# Editing a nanobody against an N-acetyltransferase

Target N-acetyltransferase: MATEFSDQTDASRYAMHVDGELVGVLDYRILGDSISLTRAFTVPHHRGKGYAAQLVEYAVGEIEKGGTLRIVPMCWYVADWFEAHPDRAALLQRRAG

Starting nanobody, numbered sequentially along the chain: QVQLQESGGGLVQAGGSLRLSCAASGYTVSSYISGWYRQAPGKEREFVAAINSKGSTHYADSVKGRFTISRDNAKNTVYLQMNSLKPEDTAVYYCAAANVRTTYGIYWGQGTQVTVSS

All structures and outcomes are computed rather than measured, with each effect taken from a comparison of predicted interfaces.

## I33V

The edit I33V gives weaker predicted binding than the starting design, which remains the baseline. In CDR1, valine touches the target's E83 and P86 just as isoleucine does, and the binder's V100 and T103 even gain contacts. These changes do not explain the loss, though the shorter side chain may fill the space less snugly.

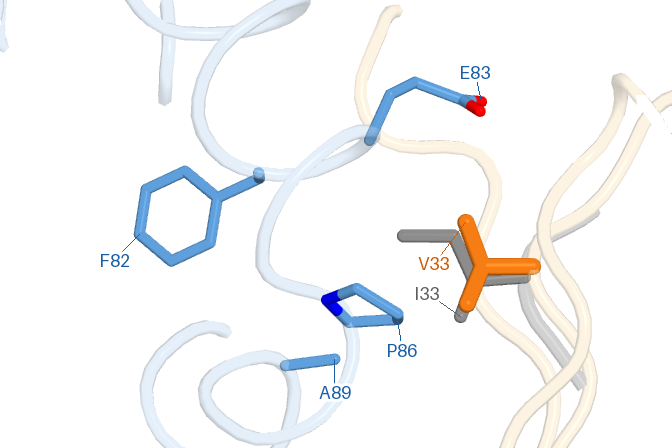
I33V near target F82, E83, P86 and A89, with the old side chain gray, the new one orange and target residues blue. Throughout, dashed lines are the polar contacts of just the one model drawn; the text follows the consensus of the predictions, so the two can differ.

## I33A and H58E

Together, I33A and H58E lower predicted affinity sharply, and the complex cannot be modelled reliably. Alanine removes most of the side chain that meets target E83 and P86. In CDR2, glutamate replaces a histidine that rests on target P86 and hydrogen-bonds to the A84 backbone. Either edit could be responsible.

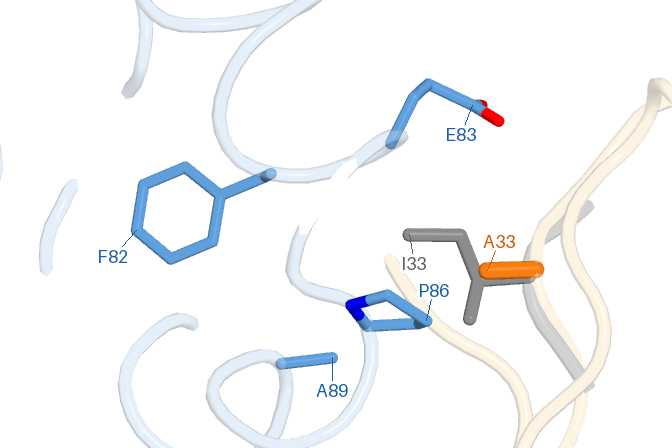
I33A laid onto the baseline pose, with target F82, E83, P86 and A89.

## V100Y and Y104F

The CDR3 pair V100Y and Y104F is expected to hurt greatly. In the baseline, V100 lies against target A79, while Y104 only grazes target R70. One edit adds bulk and the other removes a hydroxyl, but the variant's placement is too uncertain to show which matters.

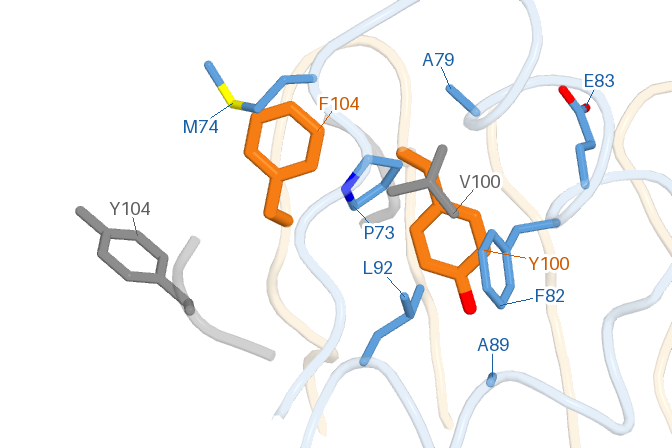
V100Y and Y104F, with target residues including P73, A79, F82 and E83.

## N52D

With N52D, predicted binding is far weaker and no dependable binding arrangement emerges. The CDR2 asparagine sits against target E83 and hydrogen-bonds to its backbone. Aspartate has nearly the same shape, so chemistry is the likely cause: it lacks the amide donor and puts a negative charge beside a glutamate.

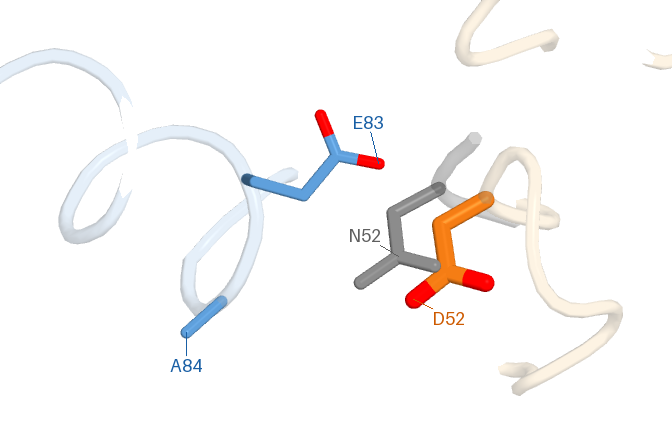
N52D beside target E83 and A84.

## A98P

A98P makes predicted affinity much lower, leaving the binder's position uncertain. This alanine near the start of CDR3 only brushes target L92, so there is little direct contact to lose. Proline may instead distort the base of the loop by restricting the backbone and removing its hydrogen-bond donor.

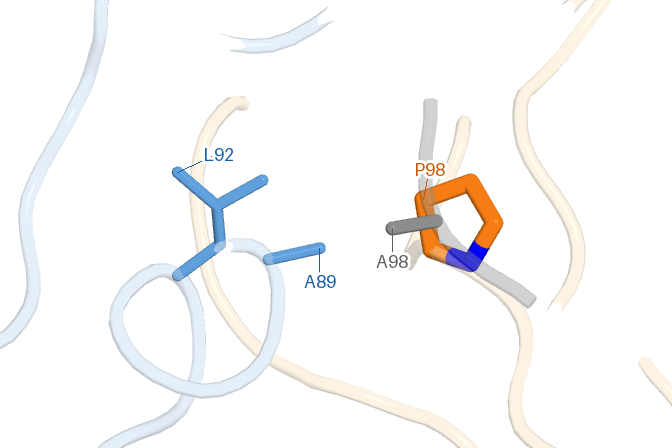
A98P laid onto the baseline pose, near target A89 and L92.

## N99S and I106V

Predicted binding is stronger with N99S and I106V, and this variant becomes the baseline. Both lie in CDR3. N99 has no consistent target contact, whereas S99 lightly touches target L92. V106 keeps isoleucine's contact with target Q93 and adds L92.

The smaller side chains may let the loop settle differently, although neither edit can be credited alone. In the new baseline, the binder's R101 forms a salt bridge with target D80, and its Y104 lies against target V72 and P73.

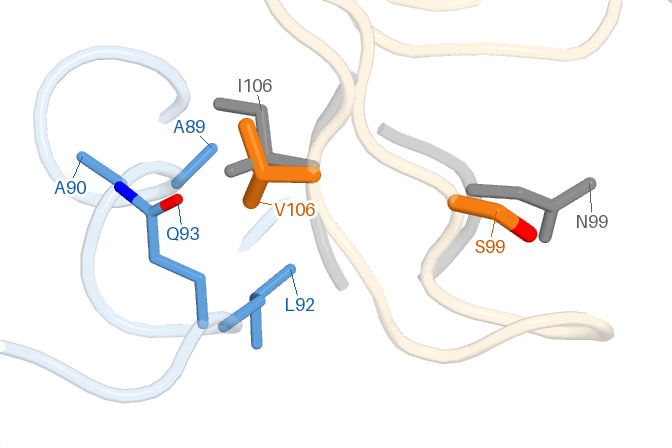
N99S and I106V, with target A89, A90, L92 and Q93.

## A50Q and N52F

Combining A50Q and N52F is expected to hurt badly, and the variant has no trustworthy modelled position. In CDR2, the small A50 sits against target P86, where glutamine may not fit. Phenylalanine cannot reproduce N52's side-chain hydrogen bonding at target E83. The two effects cannot be separated.

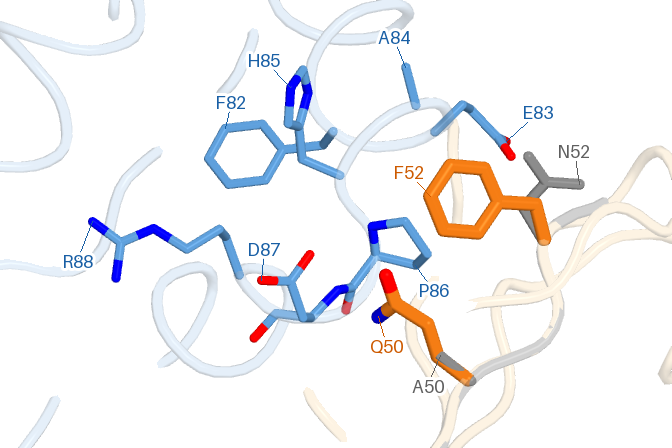
A50Q and N52F laid onto the baseline pose, along target F82 to R88.

## V100Y

On its own, V100Y leaves predicted binding far weaker. The baseline valine touches target P73, A79 and E83. Tyrosine keeps the last two and adds a hydrogen bond to E83, but loses P73, while the binder's I33 loses its contact with E83. The ring probably disturbs a close fit that one hydrogen bond cannot repay, which may also account for the earlier result with Y104F.

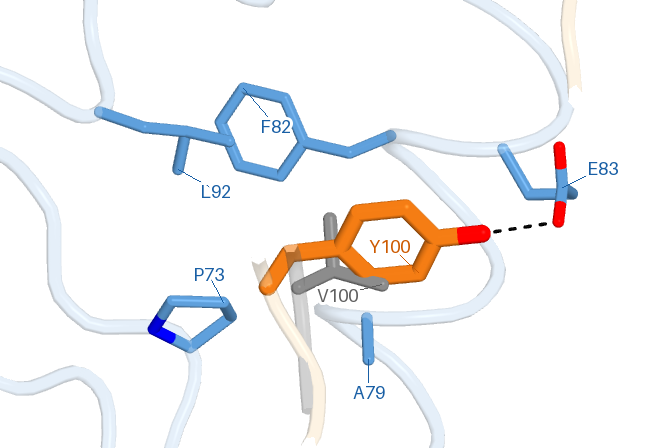
V100Y among target P73, A79, F82, E83 and L92.

## R101I and Y104F

Predicted affinity is lower with R101I and Y104F. Isoleucine gives up the salt bridge to target D80 and finds no lasting partner. Y104 contacts target V72 and P73 and makes a backbone hydrogen bond to R70, but F104 only skims R70, and the binder's T103 takes over that bond. Either loss could contribute.

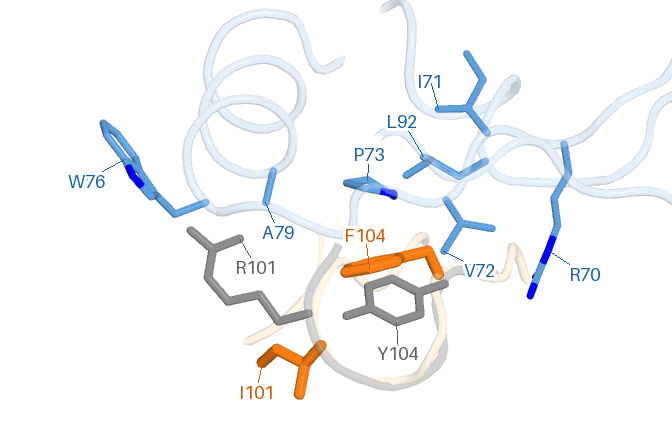
R101I and Y104F, with target residues including R70, V72, P73 and W76.

## I33F

For I33F, predicted binding is much weaker, with no reliable model of the complex. The baseline isoleucine nestles among target F82, E83, P86 and A89. Since valine also falls short, the site seems to favor isoleucine's particular size and shape over hydrophobicity alone.

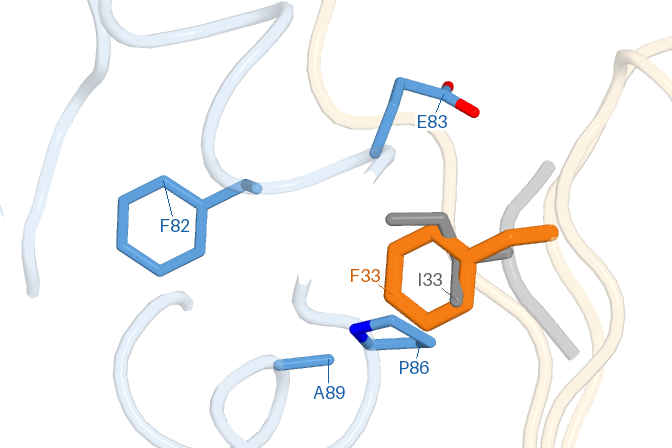
I33F with target F82, E83, P86 and A89.

## I33P and N52S

I33P with N52S brings a large drop in predicted affinity and leaves the docking unresolved. Proline replaces the isoleucine that fits against target F82, E83, P86 and A89, and serine may be too short for asparagine's hydrogen bond to the E83 backbone. Both positions are sensitive to single edits, so neither can be singled out.

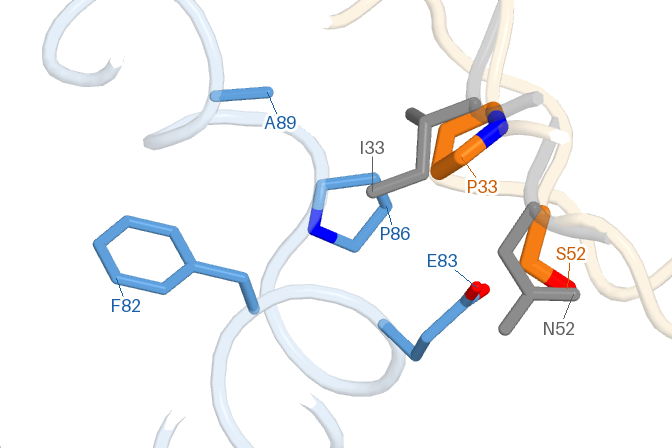
I33P and N52S laid onto the baseline pose, with target F82, E83, P86 and A89.

## V106L

V106L is expected to help and is carried into the baseline. Leucine keeps the contact with target Q93 and trades L92 for A90. Elsewhere, the binder's R101 gains target A79, while its I33 loses target A89. The larger hydrophobic side chain plausibly fills this edge of the interface better than valine.

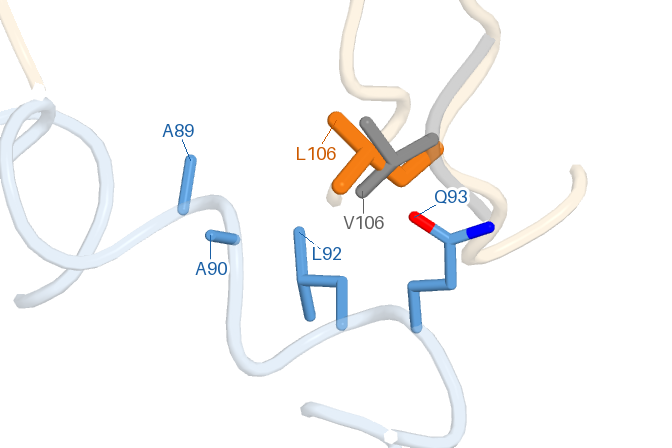
V106L beside target A89, A90, L92 and Q93.

## L106E

Predicted binding becomes far weaker with L106E, and the binder can no longer be placed with confidence. Leucine lies against target A90 and Q93. A carboxylate there would probably shed water without gaining a charged partner, a poor exchange for nonpolar packing.

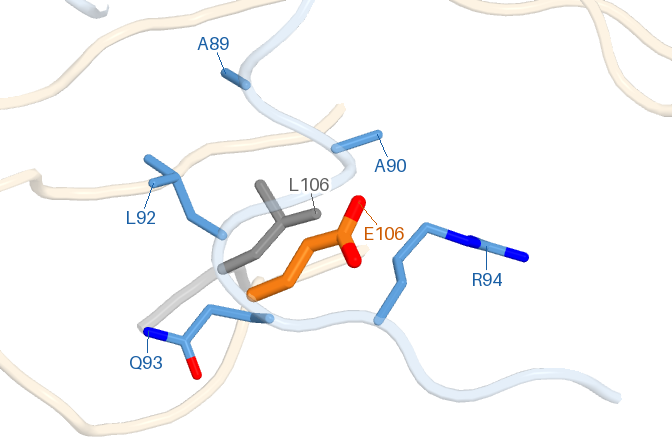
L106E near target A89, A90, L92, Q93 and R94.

## Y104R

Y104R lowers predicted affinity. Arginine makes only glancing contact with target R70, losing tyrosine's packing on V72 and P73. The binder's T103 picks up V72 and the backbone hydrogen bond to R70, but its V100 and R101 each lose a contact. A flexible, charged side chain seems a poor substitute for a ring on this nonpolar patch.

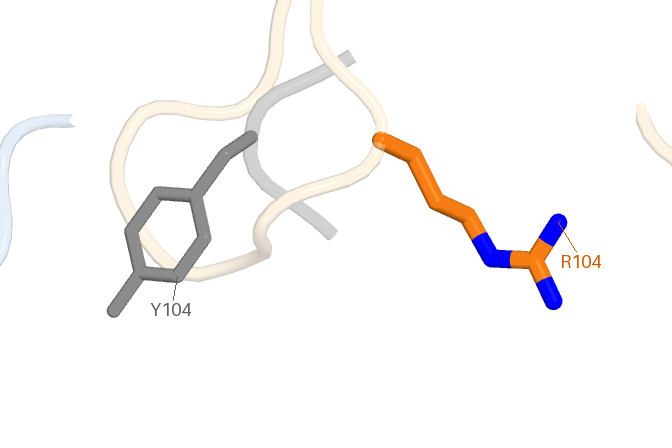
Y104R with the baseline binder laid onto the new pose, where no target residue is close enough to be drawn.

## S53R

S53R is expected to hurt severely. The CDR2 serine hydrogen-bonds to target E83 through both backbone and side chain. Arginine keeps the backbone bond, lies against E83 and forms a salt bridge with it. However, the binder's I33, R101 and W108 lose their contacts with target F82, A79 and Q93, respectively. Making room for arginine appears to cost packing across the interface.

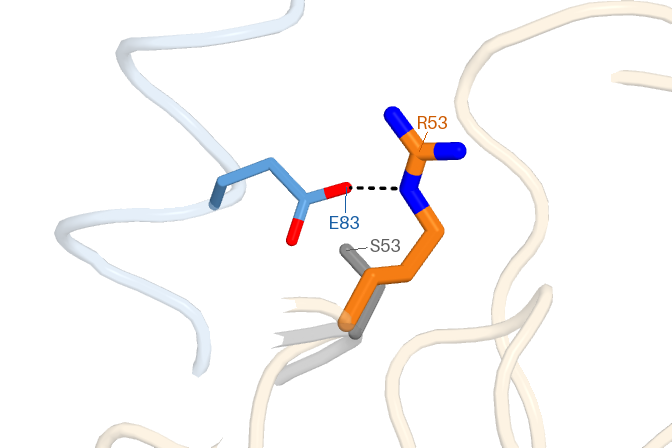
S53R beside target E83.

## G105R

With G105R, predicted binding is stronger, and the variant becomes the baseline. In CDR3, glycine scarcely reaches target R70, whereas arginine lies against it, and the binder's V100 gains target L92. Two positive charges are now close together, but arginines can stack, and the added packing may outweigh their repulsion.

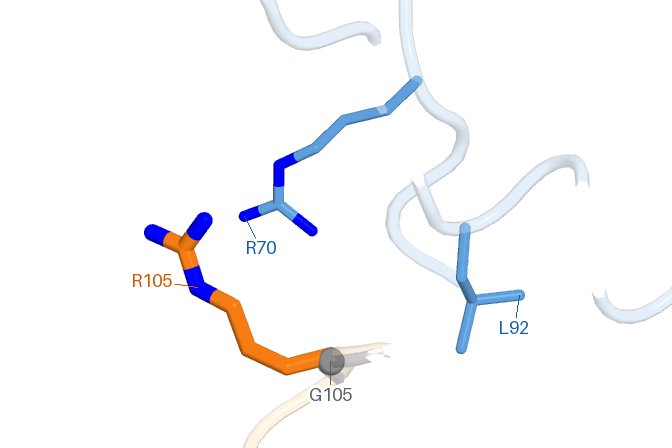
G105R with target R70 and L92.

## I33P and L106I

Predicted affinity is far lower for I33P with L106I, and the modelled arrangement is unreliable. In the baseline, I33 meets target F82, E83 and P86, and L106 meets target A90 and Q93. Proline is the more drastic substitution, but this variant alone cannot assign the loss.

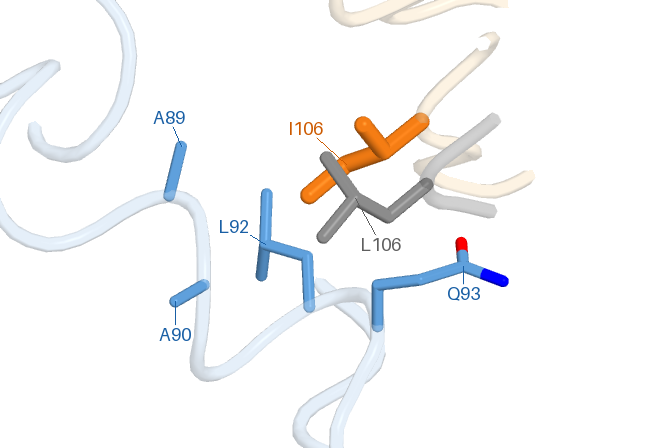
L106I near target A89, A90, L92 and Q93.

## Y104W

Y104W leaves predicted binding about the same, so the baseline keeps tyrosine. Both rings lie against target V72, P73 and M74, with the backbone hydrogen bond to R70 intact. Tryptophan adds a hydrogen bond to the P73 backbone without evident benefit, suggesting that either ring covers this patch adequately.

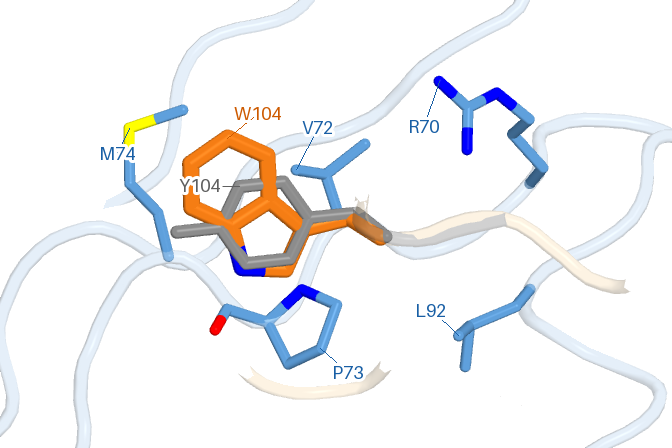
Y104W with target R70, V72, P73, M74 and L92.

## Y104W and L106I

Predicted affinity is essentially unchanged by Y104W with L106I, and the baseline stands. W104 preserves tyrosine's contacts. I106 touches target L92 and Q93 in place of A90 and Q93, while the binder's V100 loses L92. Isoleucine thus appears tolerated at 106, which points to proline as the likelier problem in the I33P and L106I variant.

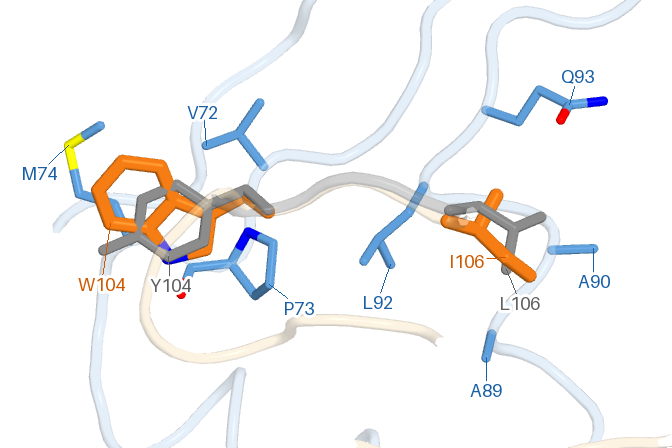
Y104W and L106I, with target residues including V72, P73, M74, L92 and Q93.

## The resulting design

The best design carries N99S, G105R and I106L, the last reached by way of valine. Its predicted binding is far stronger than that of the starting nanobody, and its interface is modelled with confidence.

Final sequence: QVQLQESGGGLVQAGGSLRLSCAASGYTVSSYISGWYRQAPGKEREFVAAINSKGSTHYADSVKGRFTISRDNAKNTVYLQMNSLKPEDTAVYYCAAASVRTTYRLYWGQGTQVTVSS

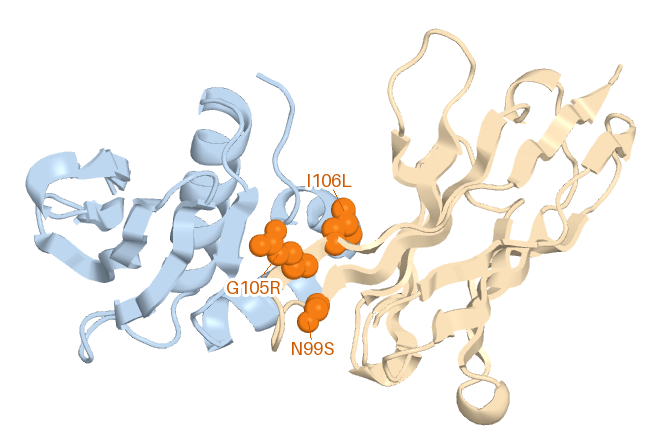
The whole final complex, with the target pale blue, the binder pale orange and the side chains that differ from the start as orange spheres.

## What this target wants from a binder

Around target F82, E83 and P86, the predictions favor keeping the binder's close fit: isoleucine at 33, the neutral amide of asparagine at 52 and a small hydrogen-bonding serine at 53. A50 and H58 also rest on target P86, though neither is edited alone. From the framework, Y37, F47 and W108 meet target A90, D87 and Q93, respectively.

In CDR3, the predictions favor a compact valine at 100, tyrosine or tryptophan at 104 over target V72 to M74, arginine at 105 against target R70, and leucine or isoleucine at 106 beside target Q93. R101 supplies a salt bridge to target D80, although its own contribution is not isolated.

The predictions disfavor shrinking or enlarging binder residue 33, negative charge at 52 or 106, proline at 98, arginine at 104, and bulky replacements at 53 or 100. A new hydrogen bond or salt bridge is not expected to help when it comes at the cost of the surrounding packing.